# Reshaping a minibinder against 5-oxoprolinase

Our target was the ATP-hydrolyzing 5-oxoprolinase of Gammaproteobacteria, or possibly one domain of it: MKAINSIDLNADLGEFRNEGEFSNEVELLQLISSCNIACGGHVGDKLSVSRIIEHAKKLNVAIGIHPSYPDKLGFGRRPMVISDNKLIKSLHQQISDFMEVASQHSVAVGHIKMHGQLYNDASKSKKLCEMILKVIKECDLTLKIVGQFNSVLEEVCNEHNQPFIAEAFIDRRYNSDLSLVQRSKINAMIDSVNEQVLQAKQIVINRSIIVDDHPIAIRAETLCVHGDHPGALASLRLIRSAIEAEGIEIKYYA

We began with this 92-residue minibinder: MSYERDWYSPESQARRTAGELAELQERYERLDEAFDRAISAPRFSEADFAEFLRLADEFRALLAPDEQAFFDQLKREALRRIPVAHEARRRR

Structure prediction before any mutation:
């Protein structure tokens, strides 16, 4: 009997601006196994969190926290000069508000994934990673932390015996150092469904990504997917089918 | 979006005293809170949007010319995230 491989599919949710985008996020929930819900740093509030949790609960999608630098104008995607105290207070408030809503819905919260610049900074800064772990411990939570494979965040998590989940992207191009090509660059995105399928299979089956015709090793327990562009849901259905056709089960890493 | 001329960049920070940086951060925080109120309201509020625009003008006045250009781009991208109904009313 051959071993069954599995992979989680995750998406960032709670970022809708109107009812049409909300409906799109609800459809996306049918295609993923976990979600990361924006919780007031870059966007969102208790009401938006509650709306997404309600649907994620019904669809048995695993629920996680998606905090960011407190920068709504910048959507959490730019460097920020912020004191340690202010950042700690912000992260604590984002997590506490989220957990209050989750408790009201009687749902378990299993993971946390930083958003935007905070995610990128945690990939490189041991001090920031230790601050994040301290905040999580002060909230008295047992969570899995999602981050980039071979990052400083992974290293710090291992040093503290903090469960860590390695993430990869099927719709982004990589540099040889395993960083993502900057979103502003012309080749940053993989738009072709066929190319996205090939990258997904390469990551899950071959445990590598192709950069300049060379395989580079990568471990991923989850693949990040995006549903915020025309045709994204249709493309994701094809990607799911292609992954499943290889005998790979889509399920949360619990 | 390119942020090399961000007022938080090392070059921009080096132009300023600690007190000036603290004021800039405080003003940005107030501006961001006003933006949040303007985009989070269930109904469009002309007063909330006017307050955001006023604070944006005041913040912009604290910036060097190259930082102003960056801020203008940031603000333009942020305004695209305003709900469609708010955006349509704004264009009238």

The site centered on target residues P70 to V81, where K72, L73, G74 and F75 ran into a loop bearing R78. Nearby lay the target's K86 and R17 to E19. The binder approached mainly through helices 2 and 4 and its N-terminal loop.

All structures and binding changes here were computational predictions, not laboratory observations.

## 1. Positions 7 and 49

The first variant changed W to P at position 7 and F to L at position 49. In the N-terminal loop, W7 had rested against target R78, while F49 in helix 3 had no regular target contact.

The modelled interface improved, and both mutations were kept. P7 only grazed R78, but binder Y28 now packed against it. Proline may have stiffened the loop, although neither mutation was tested alone.

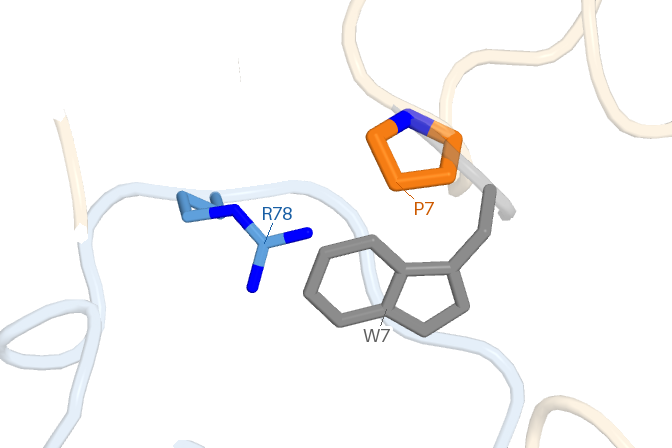
W to P at position 7 near target R78, with the old side chain gray, the new one orange and target residues blue. In every panel, a dashed line is a polar contact in that particular model; the discussion ignores those that don't recur across predictions.

## 2. Positions 52 and 80

Next came F to M at position 52 and R to G at position 80. F52 in helix 3 had packed against target L73; R80 in helix 4 had brushed target R17.

This variant was expected to be a weaker binder than the best design so far. Neither replacement held a contact. Methionine may have covered L73 less well than the ring, or glycine may have loosened the helix.

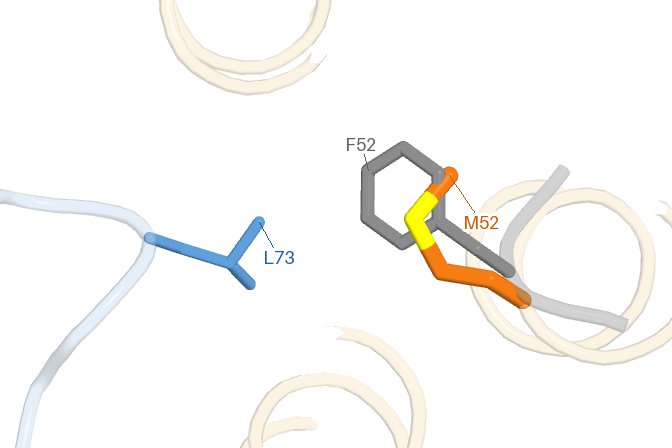
F to M at position 52, beside target L73.

## 3. Positions 6 and 21

We changed D to W at position 6 and L to Q at position 21. The loop residue D6 had formed a salt bridge with target R78 and touched P79, while L21 in helix 2 had skimmed target V81.

The modelled interface deteriorated sharply. W6 lay against R78, Q21 lost contact, and the binder shifted. Its E77 took up a salt bridge with R78, but Y3 and Y8 lost packing around target P79 and M80. Removing D6's charge plausibly unmoored the loop.

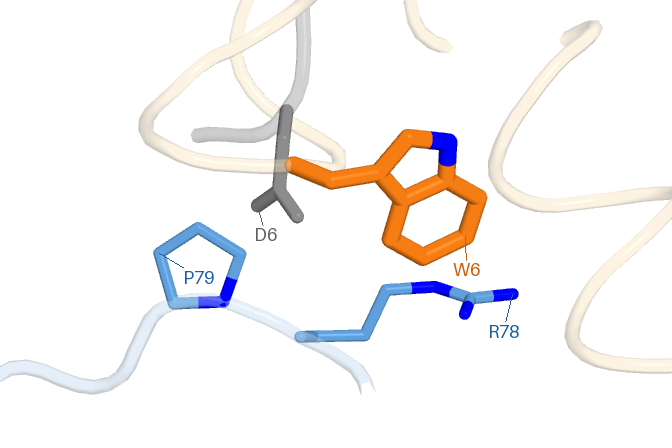
D to W at position 6, with target R78 and P79.

## 4. Positions 28 and 36

Two mutations fell in helix 2: Y to F at position 28 and D to S at position 36. Y28 had hydrogen-bonded to target D71 and R78 and packed against both, plus L73. D36 had made a salt bridge with target K72.

Together they were expected to reduce affinity. F28 still touched D71 and L73, and S36 still touched K72, but the hydrogen bonds and salt bridge disappeared. Either loss could have been responsible.

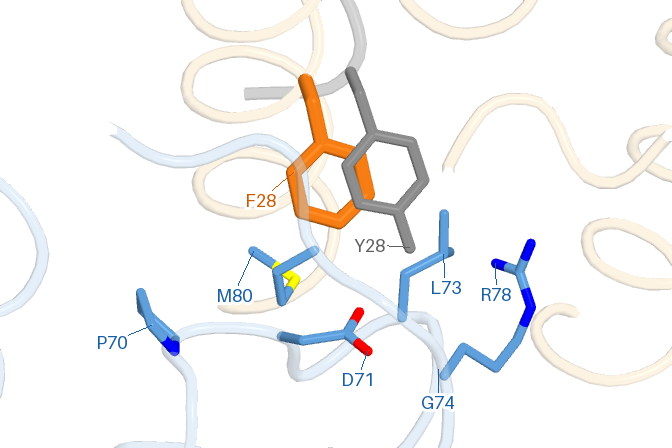
Y to F at position 28, among target P70, D71, L73, G74, R78 and M80.

## 5. Positions 6 and 31

Here we tried D to E at position 6 and L to Y at position 31. D6 had paired with target R78, and L31 in helix 2 had nestled against target L73.

The variant was expected to be a much weaker binder. No reliable bound arrangement emerged, leaving no contacts to interpret. Glutamate preserved the charge, so its extra length or crowding by tyrosine might have been the problem.

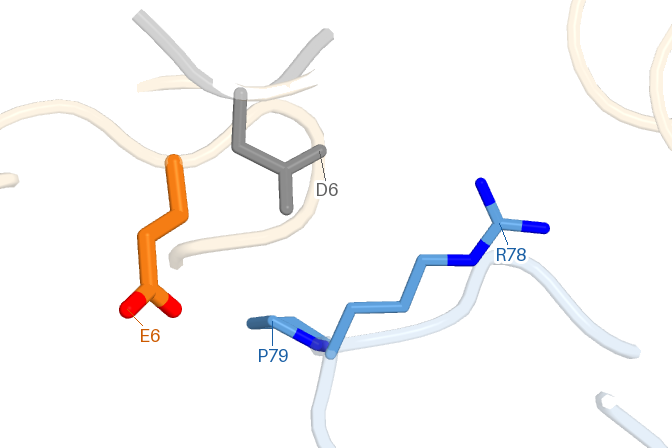
D to E at position 6, near target R78 and P79.

## 6. Positions 35 and 39

Along helix 2, we changed F to I at position 35 and I to L at position 39. F35 had spanned target K72 and L73, and I39 had also touched K72.

A large deterioration of the modelled interface followed. I35 reached only L73, and L39 made no lasting contact. The pair had probably uncovered the greasy stem of K72, which offered a packing surface despite its charged tip.

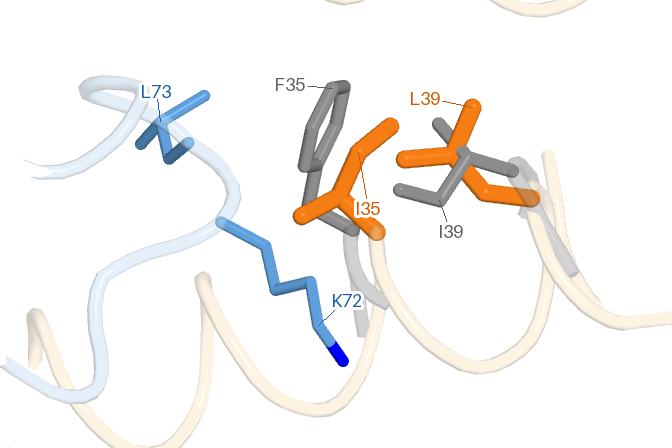
F to I at position 35 and I to L at position 39, facing target K72 and L73.

## 7. Positions 12 and 25

This variant combined S to G at position 12 with Q to N at position 25. S12 in helix 1 had no persistent target contact; Q25 in helix 2 had leaned on target V81.

The pair was expected to enhance affinity, giving a new best design so far. N25 still met V81, G12 stayed clear, and a few packing contacts elsewhere vanished. The contacts did not explain the gain.

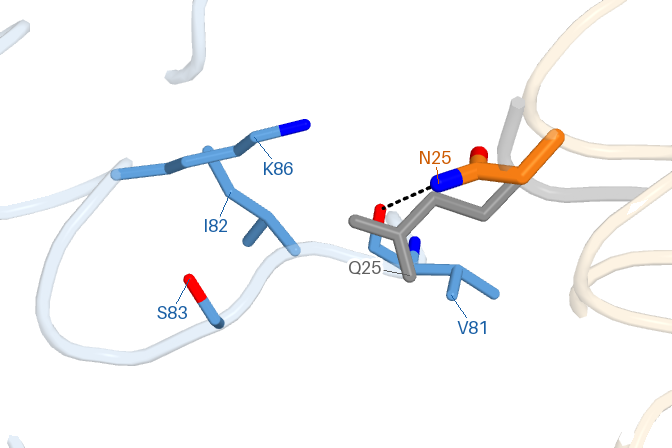
Q to N at position 25, near target V81, I82, S83 and K86.

## 8. Position 74

In helix 4, we changed L to H at position 74. The leucine had bridged target L73 and R78.

The modelled interface deteriorated. H74 left L73 and scarcely reached R78, while binder F70 also lost R78. A flat, polar ring apparently suited this gap less well than a hydrophobic branch.

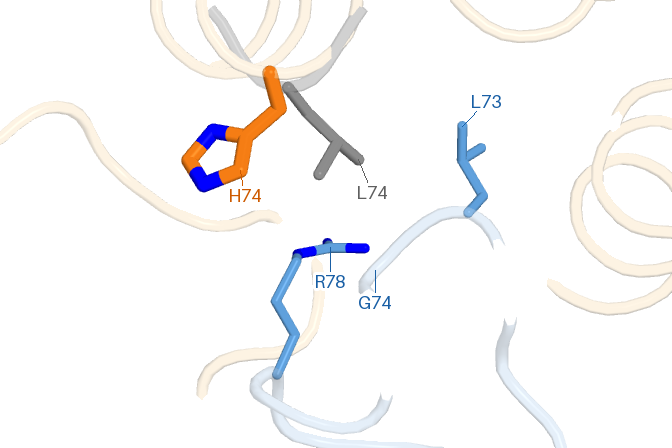
L to H at position 74, with target L73, G74 and R78.

## 9. Position 28

Next was Y to L at position 28, where tyrosine had hydrogen-bonded to target D71 and R78 and packed against D71 and L73.

This was expected to reduce affinity substantially. L28 touched only R78, and binder D6 lost its salt bridge to that arginine. Tyrosine may therefore have helped position R78 for other partners.

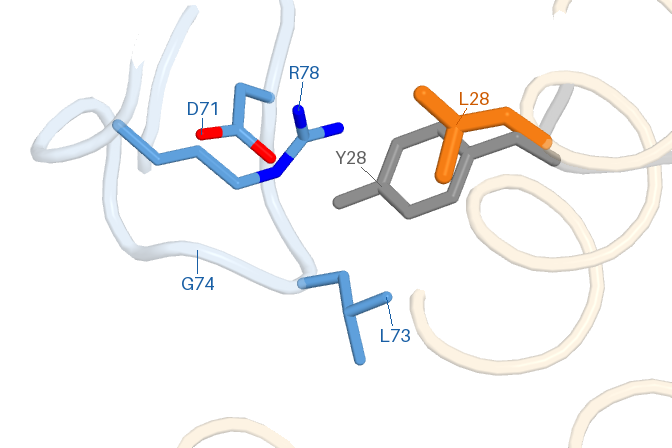
L in place of Y at position 28, with target D71, L73, G74 and R78.

## 10. Positions 71 and 91

We then changed F to G at position 71 and R to Y at position 91, both in helix 4. F71 had just grazed target L73, and R91 had no stable target partner.

Predicted affinity was essentially unchanged, so the pair was not adopted. Neither new residue engaged the target, suggesting that both positions were peripheral to binding.

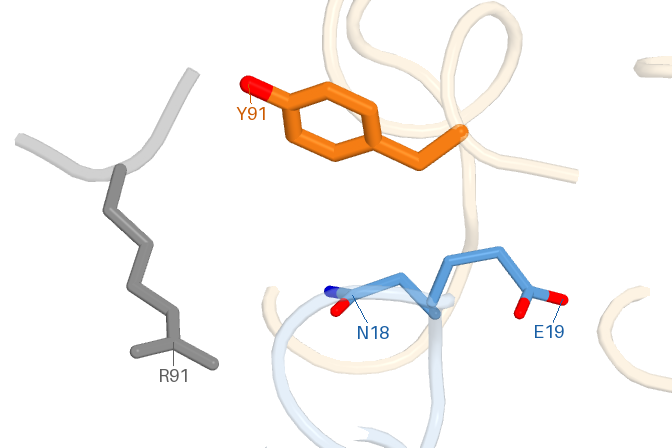
R to Y at position 91 near target N18 and E19, with the old binder overlaid on the new pose.

## 11. Position 28

This time, Y to F at position 28 stood alone, removing just the hydroxyl that had bonded to target D71 and R78.

The result was expected to be a far weaker binder. F28 packed against L73 and R78 but made neither hydrogen bond. With leucine also faring poorly, the hydroxyl seemed crucial: hydrophobic packing alone did not replace it.

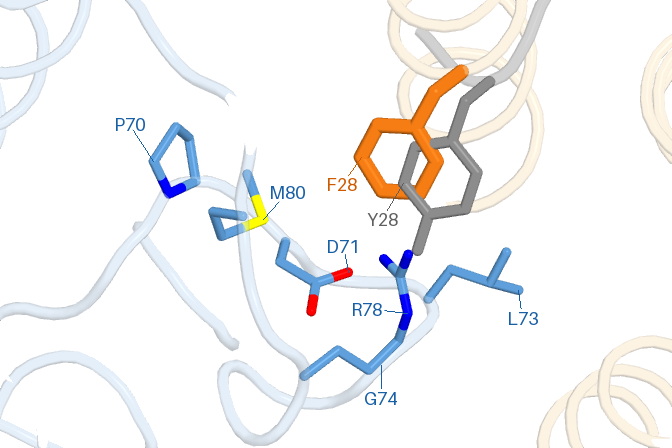
Y to F at position 28, surrounded by target P70, D71, L73, G74, R78 and M80.

## 12. Positions 74 and 80

We paired L to Q at position 74 with R to A at position 80. L74 had contacted target L73 and R78; R80 had lightly touched target R17.

These mutations were expected to reduce affinity. Q74 retained R78 but, like histidine, lost L73, and A80 touched nothing steadily. Polarity at position 74 was a likely cause, though losing R80 could have contributed.

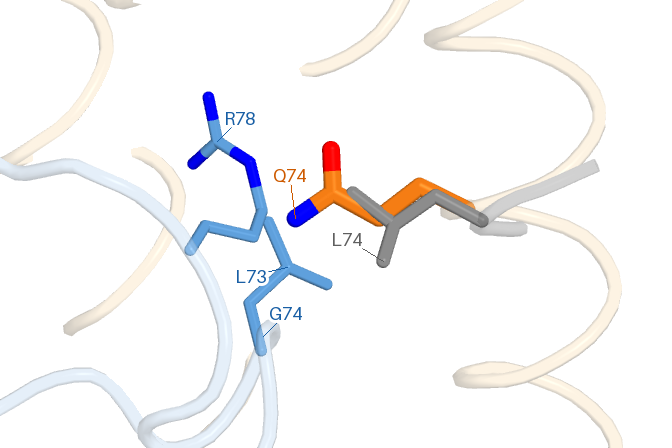
L to Q at position 74, beside target L73, G74 and R78.

## 13. Position 36

We changed D to V at position 36, where aspartate had both packed against and charge-paired with target K72.

The modelled interface was about as good as before, and D36 stayed. Valine kept the packing without the salt bridge. That charge pair thus looked dispensable, pointing to Y28 as the likelier source of variant 4's loss.

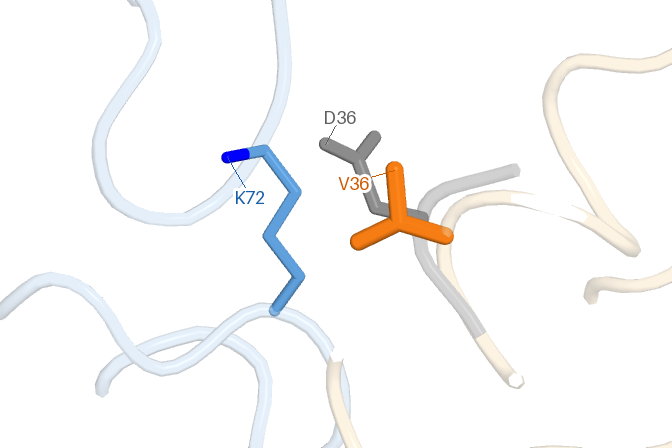
D to V at position 36, next to target K72.

## 14. Position 83

We changed P to A at position 83, a helix 4 residue without sustained target contact.

The variant was expected to be a stronger binder and was kept. A83 did not engage the target either. Proline disrupts helical hydrogen bonding, so alanine may have steadied the helix instead.

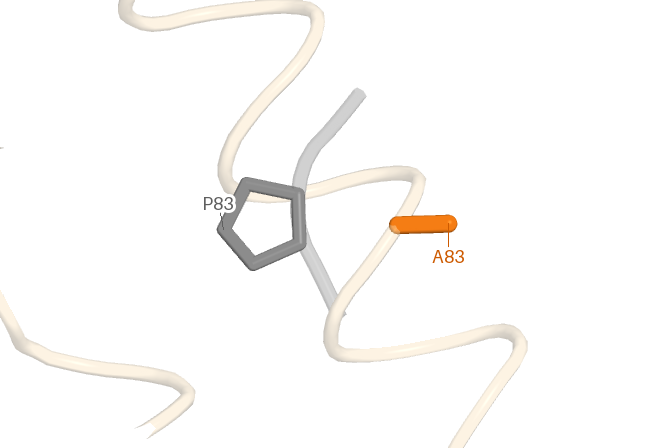
P to A at position 83, with no target residue close enough to draw.

## The final design and what the target wanted

Variant 14 was the best overall, carrying P7, G12, N25, L49 and A83: MSYERDPYSPEGQARRTAGELAELNERYERLDEAFDRAISAPRFSEADLAEFLRLADEFRALLAPDEQAFFDQLKREALRRIAVAHEARRRR

It was expected to be a much stronger binder than the start, with a confidently modelled interface. The far end of the binder reached the target too, with V84 against R17, A88 against N18 and R92 forming a salt bridge with E19.

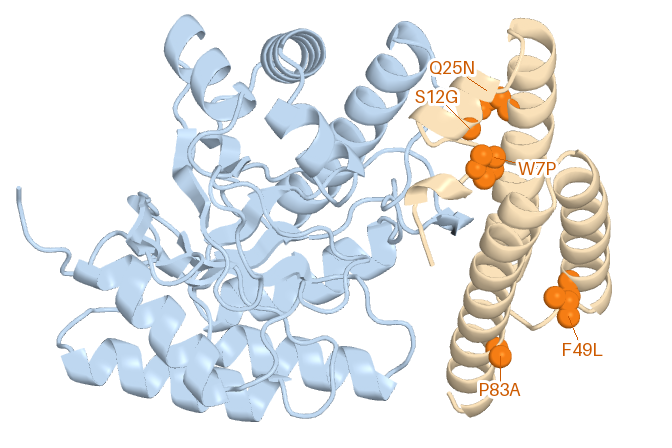
The final complex, with the target pale blue, the binder pale orange and side chains differing from the start as orange spheres.

Above all, the predictions favored tyrosine at binder position 28, hydrogen-bonding to target D71 and R78. They also favored leucine at 74, between target L73 and R78, and a helix-friendly residue at 83. Paired mutations suggested, less firmly, keeping aspartate at 6 for R78 and the hydrophobic L31, F35, I39 and F52 around target L73 and the stem of K72. Position 36 tolerated losing its charge.

The changes to avoid were removing Y28's hydroxyl, making position 74 polar and thinning that hydrophobic cover. The predicted gains came from mutations at or beyond the interface's edge that left this core in place.